The target is an anti-sigma regulatory factor (Ser/Thr protein kinase) from Rhizobium.

Target sequence: MSITRSTLGRMSAERRESVLRSLASMLQYSAGVAKLQQYPSWNEMEVLASELLQNAAAAAQESPEATETIVAQAIRLLSDFELRHPSGDFSYH

Starting nanobody, numbered sequentially along the chain: QVQLQESGGGLVQPGGSLRLSCAASGFTVSDRTVGWFRQAPGKEREFVAASIASDGSTNYADSVKGRFTISTDNAKNTVYLQMNSLNSGDTAVYYCAAIAVFAEIFYRPEYMEYWGQGTQVTVSS

Backbone model:
Amino acid sequence: MSITRSTLGRMSAERRESVLRSLASMLQYSAGVAKLQQYPSWNEMEVLASELLQNAAAAAQESPEATETIVAQAIRLLSDFELRHPSGDFSYH
Amino acid sequence: QVQLQESGGGLVQPGGSLRLSCAASGFTVSDRTVGWFRQAPGKEREFVAASIASDGSTNYADSVKGRFTISTDNAKNTVYLQMNSLNSGDTAVYYCAAIAVFAEIFYRPEYMEYWGQGTQVTVSS
């Protein structure tokens, strides 16, 4: 994810909200995969996704800094998941 | 309402070239990550290339790097995929897709918010 502080600061509040909702959707999908694979952070991903869906508009309108903090948290969770669960590959024995 | 419309697919000989177009409406292409995916028969949809919004960065799947070039015409609100040195492994339906974030490392099809209808590319000898 190549979202930087300067990039978010140049966005409208509406566009920042769209970014937050997109991250929530990514977290919901990845949390479902992580849960099936028993990856420990799946619950944290679900909680953040739910909080984003409930609060995206308010967080985006409050400030770019609030948006940056949430985006950084989402990126870390998604990156840690992607590093341990390469896309397109899900198997049980 | 966001819409993506692909064009430019067709039949081409091995070693040949095609240029695909993805015309966007309902958003400005410089405001999103817009990319190309493809799906060969019996395979899962896979990432091909993406253009990262206003900074001009591009990403390519290893299988197409050096042969395909993604570009953007902001005046026409259109993203292009120039495909050179085509081979039979490139035969697929090519889809344009968009997501609100700049998702350089997250090119799962399931993350995409909008999809075009697809355009067939067939490479046959």

All structures and binding outcomes here are computed predictions, and none has been measured.

## Mutant 1

In the binder's CDR3 loop, Val101 touches target Val19 and Leu23, and Phe106 lies against target Met1, Met26, Leu78, Ser79 and Glu82. Binder Arg108 salt-bridges to target Glu82, hydrogen-bonds to the His85 backbone and touches Ser87. With Val101→Leu + Phe106→Ile + Arg108→Trp, does the binder hold on any differently?

Yes, its predicted hold is far weaker, with no reliable pose. Losing both an aromatic ring and a charge pair probably contributes. The starting design remains the baseline.

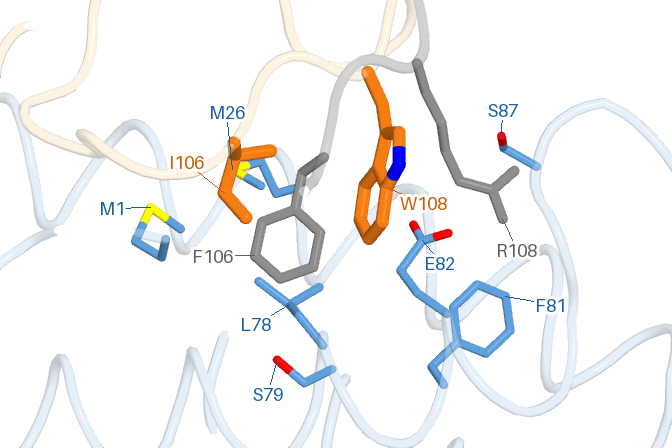
Arg108→Trp and Phe106→Ile overlaid on the baseline pose near target Met26, Leu78 and Glu82, with old side chains gray, new ones orange and target residues blue. Here and below, any dashes link polar atoms that lie close in one sampled model; the text counts only contacts that most of the models share.

## Mutant 2

Binder Arg32, in CDR1, grazes target Arg15 and Ser18, while binder Ile105 touches target Ser79. Is Arg32→Tyr + Ile105→Leu affinity-enhancing, affinity-reducing or neutral?

Neutral, as predicted, so the baseline stays. The tyrosine is equally peripheral. The leucine adds target Leu78 and Glu82, but binder Glu104 loses its hydrogen bond to target Ser2, perhaps offsetting the gain.

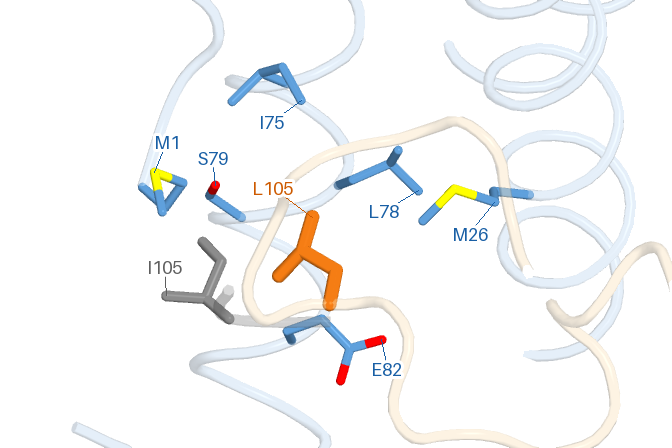
Ile105→Leu beside target Leu78, Ser79 and Glu82.

## Mutant 3

Binder Asp31 forms a salt bridge with target Arg15, and binder Phe102 rests on target Ile3 and Thr7. Is binding preserved, improved or reduced following Asp31→His + Phe102→Met?

Predicted binding is greatly reduced, and the placement becomes uncertain. Histidine lacks the negative charge that complements arginine, though either change could be responsible.

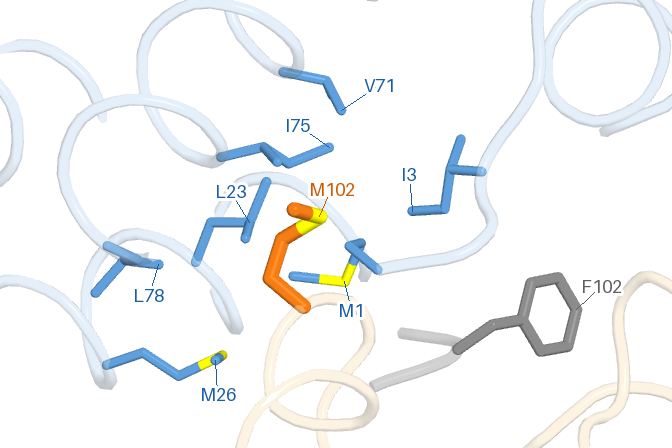
Phe102→Met overlaid on the baseline pose near target Ile3 and Leu23.

## Mutant 4

Binder Arg108 pairs with target Glu82. Binder Tyr111 lies against target Met26 and Tyr29 and hydrogen-bonds to Ser30 and Glu82. Is Arg108→Tyr + Tyr111→Asp favourable for binding?

It is predicted to be strongly unfavourable, with no dependable pose. Target Glu82 would lose two partners and face a nearby negative charge.

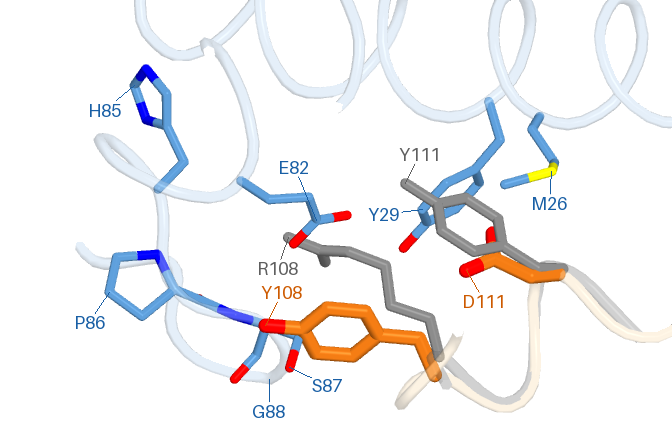
Arg108→Tyr and Tyr111→Asp overlaid on the baseline pose near target Tyr29 and Glu82.

## Mutant 5

Binder Ile99 touches target Met26, and binder Glu113 hydrogen-bonds to target Ser22. What does Ile99→Leu + Glu113→Asp do to target engagement?

Predicted engagement is weaker, so the baseline stands. The aspartate keeps the hydrogen bond, but the leucine finds no stable contact. Binder Val101 also loses target Leu23, and binder Phe106 loses target Met26, suggesting looser hydrophobic packing.

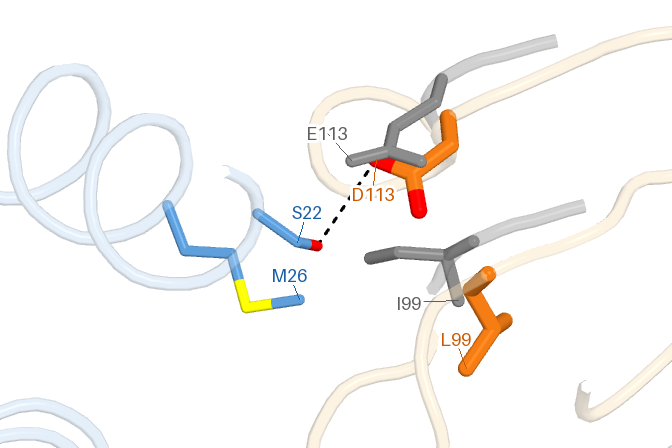
Glu113→Asp and Ile99→Leu beside target Ser22 and Met26.

## Mutant 6

Binder Ile99 meets target Met26, while binder Val101 meets target Val19 and Leu23. Does swapping in Ile99→Arg + Val101→Ala alter the binder's grip?

Yes, it is predicted to hold on better, and this becomes the baseline. The arginine still contacts target Met26. The alanine keeps target Leu23 and gains a backbone hydrogen bond to Ser22. A smaller side chain may let the loop approach the helix, though neither change is tested alone.

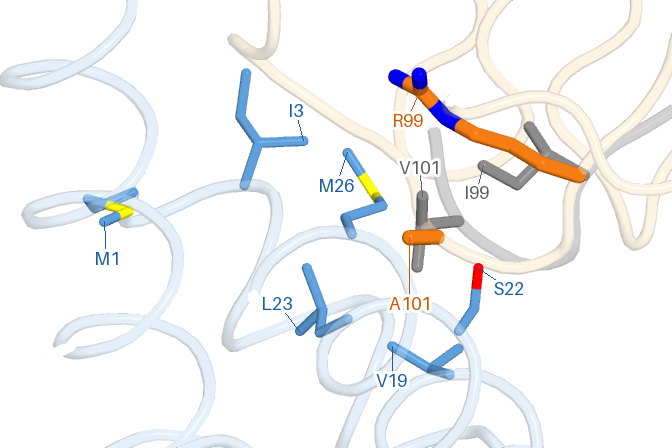
Val101→Ala and Ile99→Arg beside target Ser22, Leu23 and Met26.

## Mutant 7

Binder Asp55, in CDR2, has no lasting target contact, whereas binder Tyr111 engages target Met26, Tyr29, Ser30 and Glu82. How would you classify Asp55→Gly + Tyr111→Gln?

Strongly affinity-reducing in the prediction, with no settled pose. Glutamine can hydrogen-bond but lacks a broad ring for packing, making it the likelier cause.

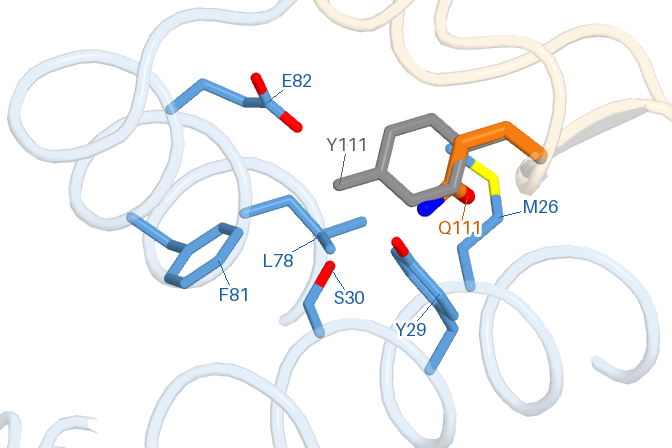
Tyr111→Gln overlaid on the baseline pose near target Met26, Tyr29 and Glu82.

## Mutant 8

Binder Ile105 now has no consistent contact, and binder Tyr107 only brushes target Ser87. Does binding survive Ile105→Asp + Tyr107→His?

Predicted binding is sharply reduced, and no trustworthy pose emerges. The sparse original contacts do not explain this.

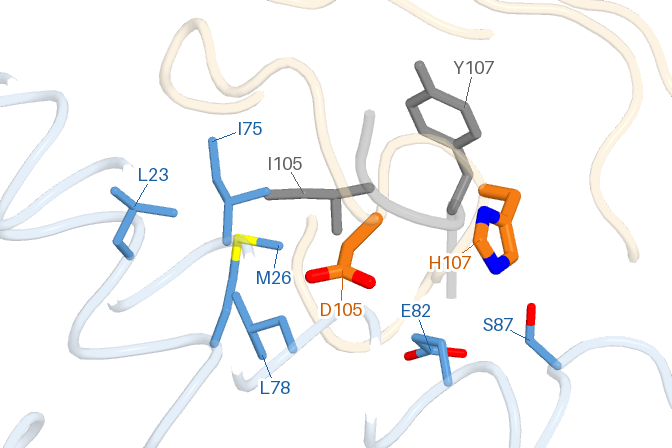
Ile105→Asp and Tyr107→His overlaid on the baseline pose near target Leu78 and Ser87.

## Mutant 9

Binder Ser54 grazes target Thr7, while binder Arg108 engages target Glu82, His85 and Ser87. Is Ser54→Arg + Arg108→Lys favourable or unfavourable?

Very unfavourable, according to the prediction, which cannot place the binder reliably. Lysine keeps the charge but may not bridge two partners as arginine's branched tip does. Added bulk at binder position 54 could also matter.

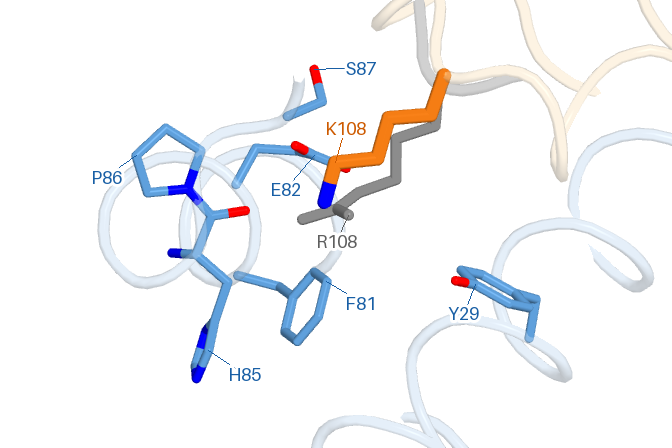
Arg108→Lys overlaid on the baseline pose near target Glu82, His85 and Ser87.

## Mutant 10

Binder Ile105 makes no regular contact, and binder Glu113 hydrogen-bonds to target Ser22. What follows for engagement from Ile105→Thr + Glu113→Leu?

Much weaker engagement is predicted, with the pose unresolved. Leucine's side chain cannot accept the serine's hydrogen bond, which may be part of the reason.

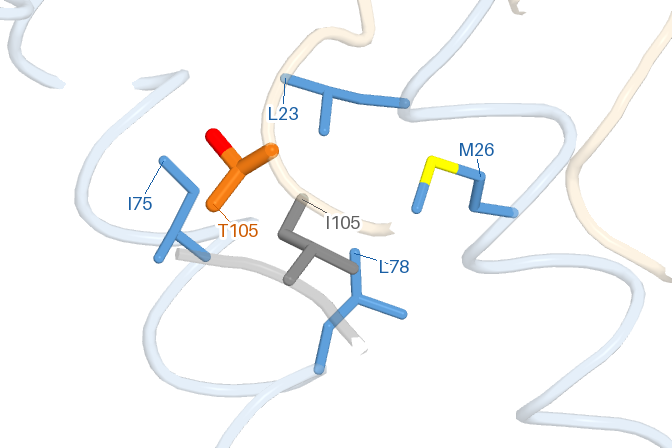
Ile105→Thr overlaid on the baseline pose near target Ile75 and Leu78.

## Mutant 11

Binder Tyr107 skims target Ser87, and binder Arg108 links target Glu82 and His85. With Tyr107→Trp + Arg108→Tyr, does the hold change?

Yes, the binder is predicted to lose much of its hold and has no convincing pose. Neither aromatic residue can restore the salt bridge, a plausible cause.

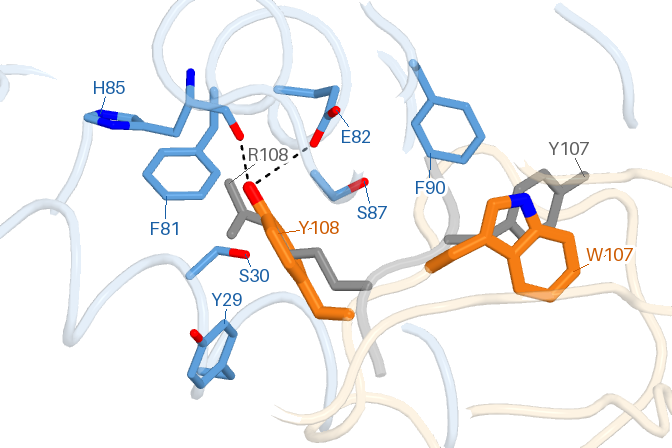
Arg108→Tyr and Tyr107→Trp near target Glu82, His85 and Ser87.

## Mutant 12

Binder Arg32 grazes target Ser18, binder Phe102 now rests on target Met11 and Val19, and binder Glu104 brushes target Met1. Does Arg32→Tyr + Phe102→Asn + Glu104→Asp enhance affinity, reduce it or leave it alone?

It enhances predicted affinity, and all three changes enter the baseline. The new contacts are faint: the tyrosine with target Ser18, the asparagine with Ser2 and Ile3, and the aspartate with Met1 and Tyr92. They do not explain the gain, but a ring at binder position 102 appears dispensable.

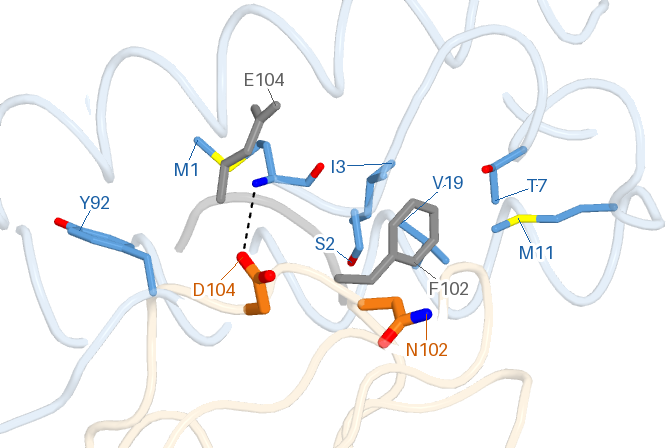
Phe102→Asn and Glu104→Asp near target Met1, Ser2, Ile3 and Tyr92.

## Mutant 13

Binder Asp31 pairs with target Arg15, binder Ala100 touches target Ser18, and binder Arg108 pairs with target Glu82. Is binding preserved, improved or reduced by Asp31→Leu + Ala100→Val + Arg108→Lys?

It is heavily reduced in the prediction, leaving no credible pose. Removing one salt bridge while reshaping another may be too disruptive, and valine could crowd the helix.

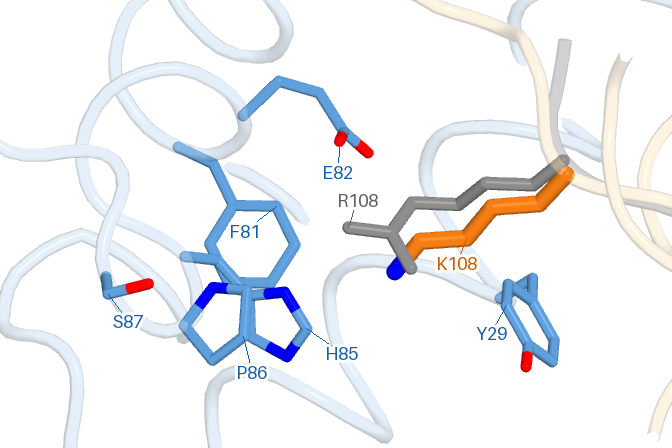
Arg108→Lys near target Glu82, His85 and Ser87.

## Mutant 14

Binder Ile105 now touches target Met1 and Tyr92, and binder Glu113 both contacts and hydrogen-bonds to target Ser22. Is Ile105→Gly + Glu113→Asp favourable for binding?

It is predicted to be favourable and becomes the baseline. The aspartate keeps both interactions, while the glycine has no steady contact. The pose shifts, bringing binder Ala101 against target Ser22 and taking binder Arg108 off target Ser87. Glycine's flexibility may help the loop settle. Glu113→Asp also appears in the weaker mutant 5, so its contribution is unclear.

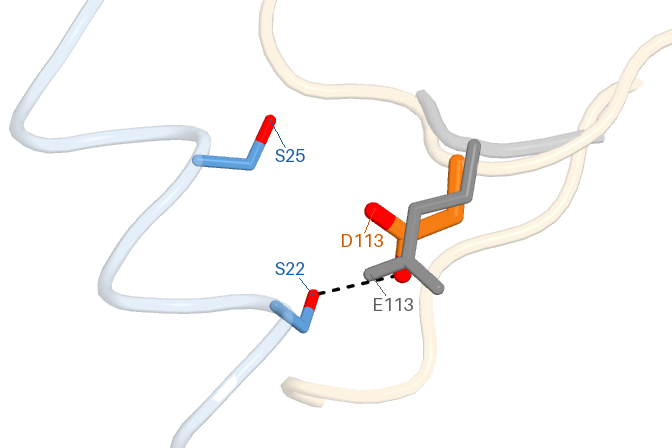
Glu113→Asp beside target Ser22 and Ser25.

## Mutant 15

Binder Ile52 grazes target Ser2, binder Ala101 sits against target Ser22 and Leu23, and binder Arg108 holds target Glu82 and His85. What should Ile52→Leu + Ala101→Phe + Arg108→Ser do to engagement?

Weaker engagement is predicted, so the baseline stays. The phenylalanine keeps the backbone bond to target Ser22 and reaches Leu23, Met26 and Ile75, but the leucine and serine make no lasting contact. As the pose moves, binder Asn102 loses its backbone bond to target Ser2, and binder Phe106 leaves target Ser79. The added packing apparently cannot offset these losses and the missing salt bridge.

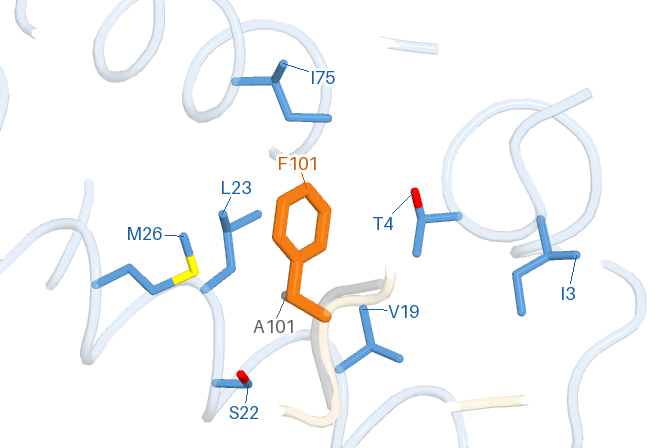
Ala101→Phe among target Leu23, Met26 and Ile75.

## Mutant 16

Binder Ala100 touches target Ser18 and makes a backbone hydrogen bond to Arg15, while binder Arg108 grips target Glu82 and His85. Does Ala100→Thr + Arg108→Trp hold on any differently?

Yes, the modelled hold is far poorer and the placement unreliable. Tryptophan removes the charge pair, and threonine may fit badly so close to the helix.

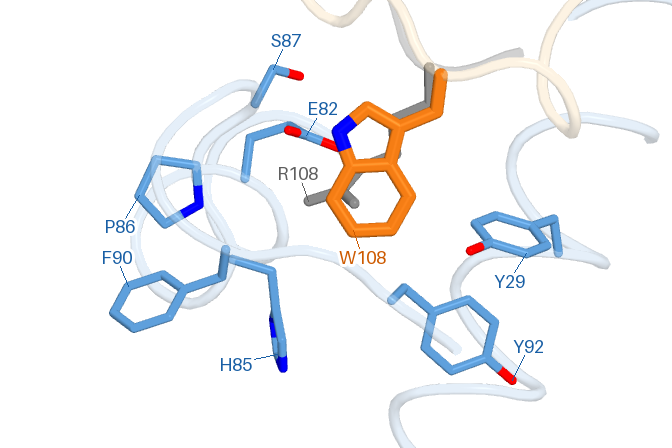
Arg108→Trp overlaid on the baseline pose near target Glu82 and His85.

## Mutant 17

Binder Arg108 bonds to target Glu82 and His85, and binder Glu110 lies against target Tyr29. Is Arg108→Leu + Glu110→Ile enhancing, reducing or neutral for affinity?

Strongly reducing, by prediction. The isoleucine keeps target Tyr29, but the leucine only skims Tyr29 and Ser87. Binder Tyr111 loses its hold on target Glu82, and binder Ala101 its packing against target Ser22. The arginine may therefore help organize neighbouring contacts.

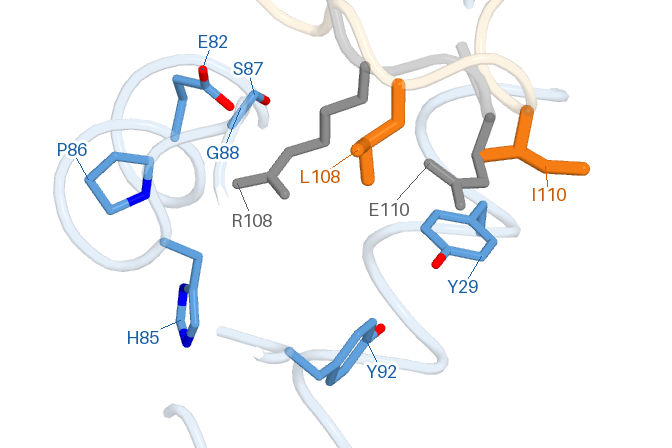
Arg108→Leu and Glu110→Ile near target Tyr29, Glu82 and Ser87.

## Mutant 18

Binder Ala100 meets target Arg15 and Ser18. Binder Tyr111 contacts target Met26, Tyr29 and Leu78 and hydrogen-bonds to Ser30 and Glu82. How does binding fare following Ala100→Asn + Tyr111→Ile?

Predicted binding is greatly reduced, without a clear pose. Isoleucine offers neither the ring nor the hydroxyl that probably suits this partly polar patch.

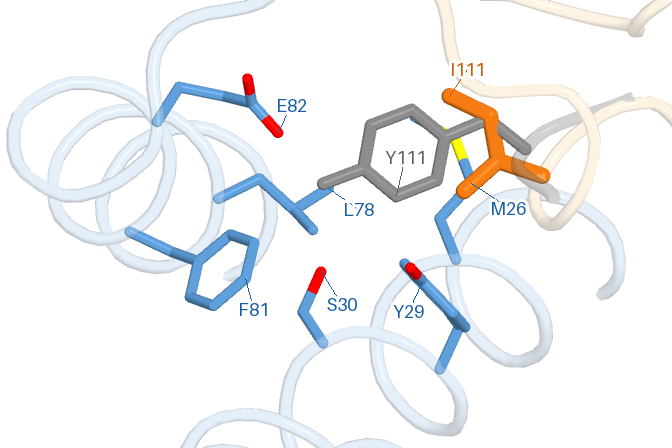
Tyr111→Ile overlaid on the baseline pose near target Met26, Ser30 and Glu82.

## Mutant 19

Binder Ala100 and Tyr111 start with those same contacts. Is Ala100→Pro + Tyr111→Ile favourable or unfavourable?

Highly unfavourable in the prediction, again without a reliable pose. Proline constrains the backbone, but the tyrosine loss shared with mutant 18 could account for both results.

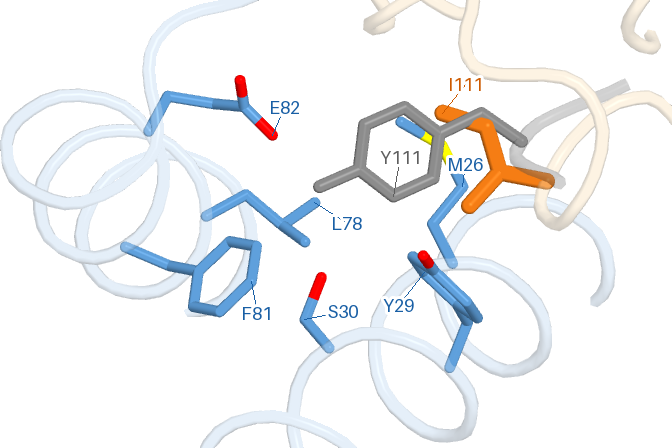
Tyr111→Ile overlaid on the baseline pose near target Tyr29, Leu78 and Glu82.

## What does this target want from a binder?

The best design is mutant 14, which carries Arg32→Tyr + Ile99→Arg + Val101→Ala + Phe102→Asn + Glu104→Asp + Ile105→Gly + Glu113→Asp. It is predicted to bind far better than the start, with a confidently modelled interface.

Final sequence: QVQLQESGGGLVQPGGSLRLSCAASGFTVSDYTVGWFRQAPGKEREFVAASIASDGSTNYADSVKGRFTISTDNAKNTVYLQMNSLNSGDTAVYYCAARAANADGFYRPEYMDYWGQGTQVTVSS

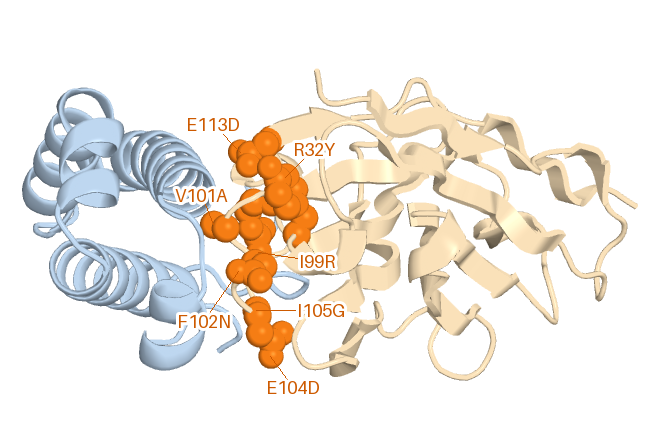
The final complex, with the target pale blue, the binder pale orange and side chains that differ from the start as orange spheres.

The predictions favor a CDR3 that combines aromatic packing with polar anchors. Binder Phe106 and Tyr111 cover target Met26 and Leu78, and the tyrosine also hydrogen-bonds to target Ser30 and Glu82. Binder Arg108 ties target Glu82 to the His85 backbone. Binder Arg99 and Glu110 add packing on target Met26 and Tyr29, respectively.

Along the helix spanning target Arg15 to Leu23, the predictions favor small residues at binder positions 100 and 101, whose backbones make hydrogen bonds, and an acceptor such as aspartate at 113 for target Ser22. Binder Asp31 and Tyr32 flank target Arg15, while polar binder Ser54 and Asn102 bond to target Ser2.

Above all, they favor keeping binder Arg108 and Tyr111, and more tentatively Asp31, Ala100 and Phe106. Every mutant that replaces one of these has weaker predicted binding, even with lysine at 108, although each also carries other changes.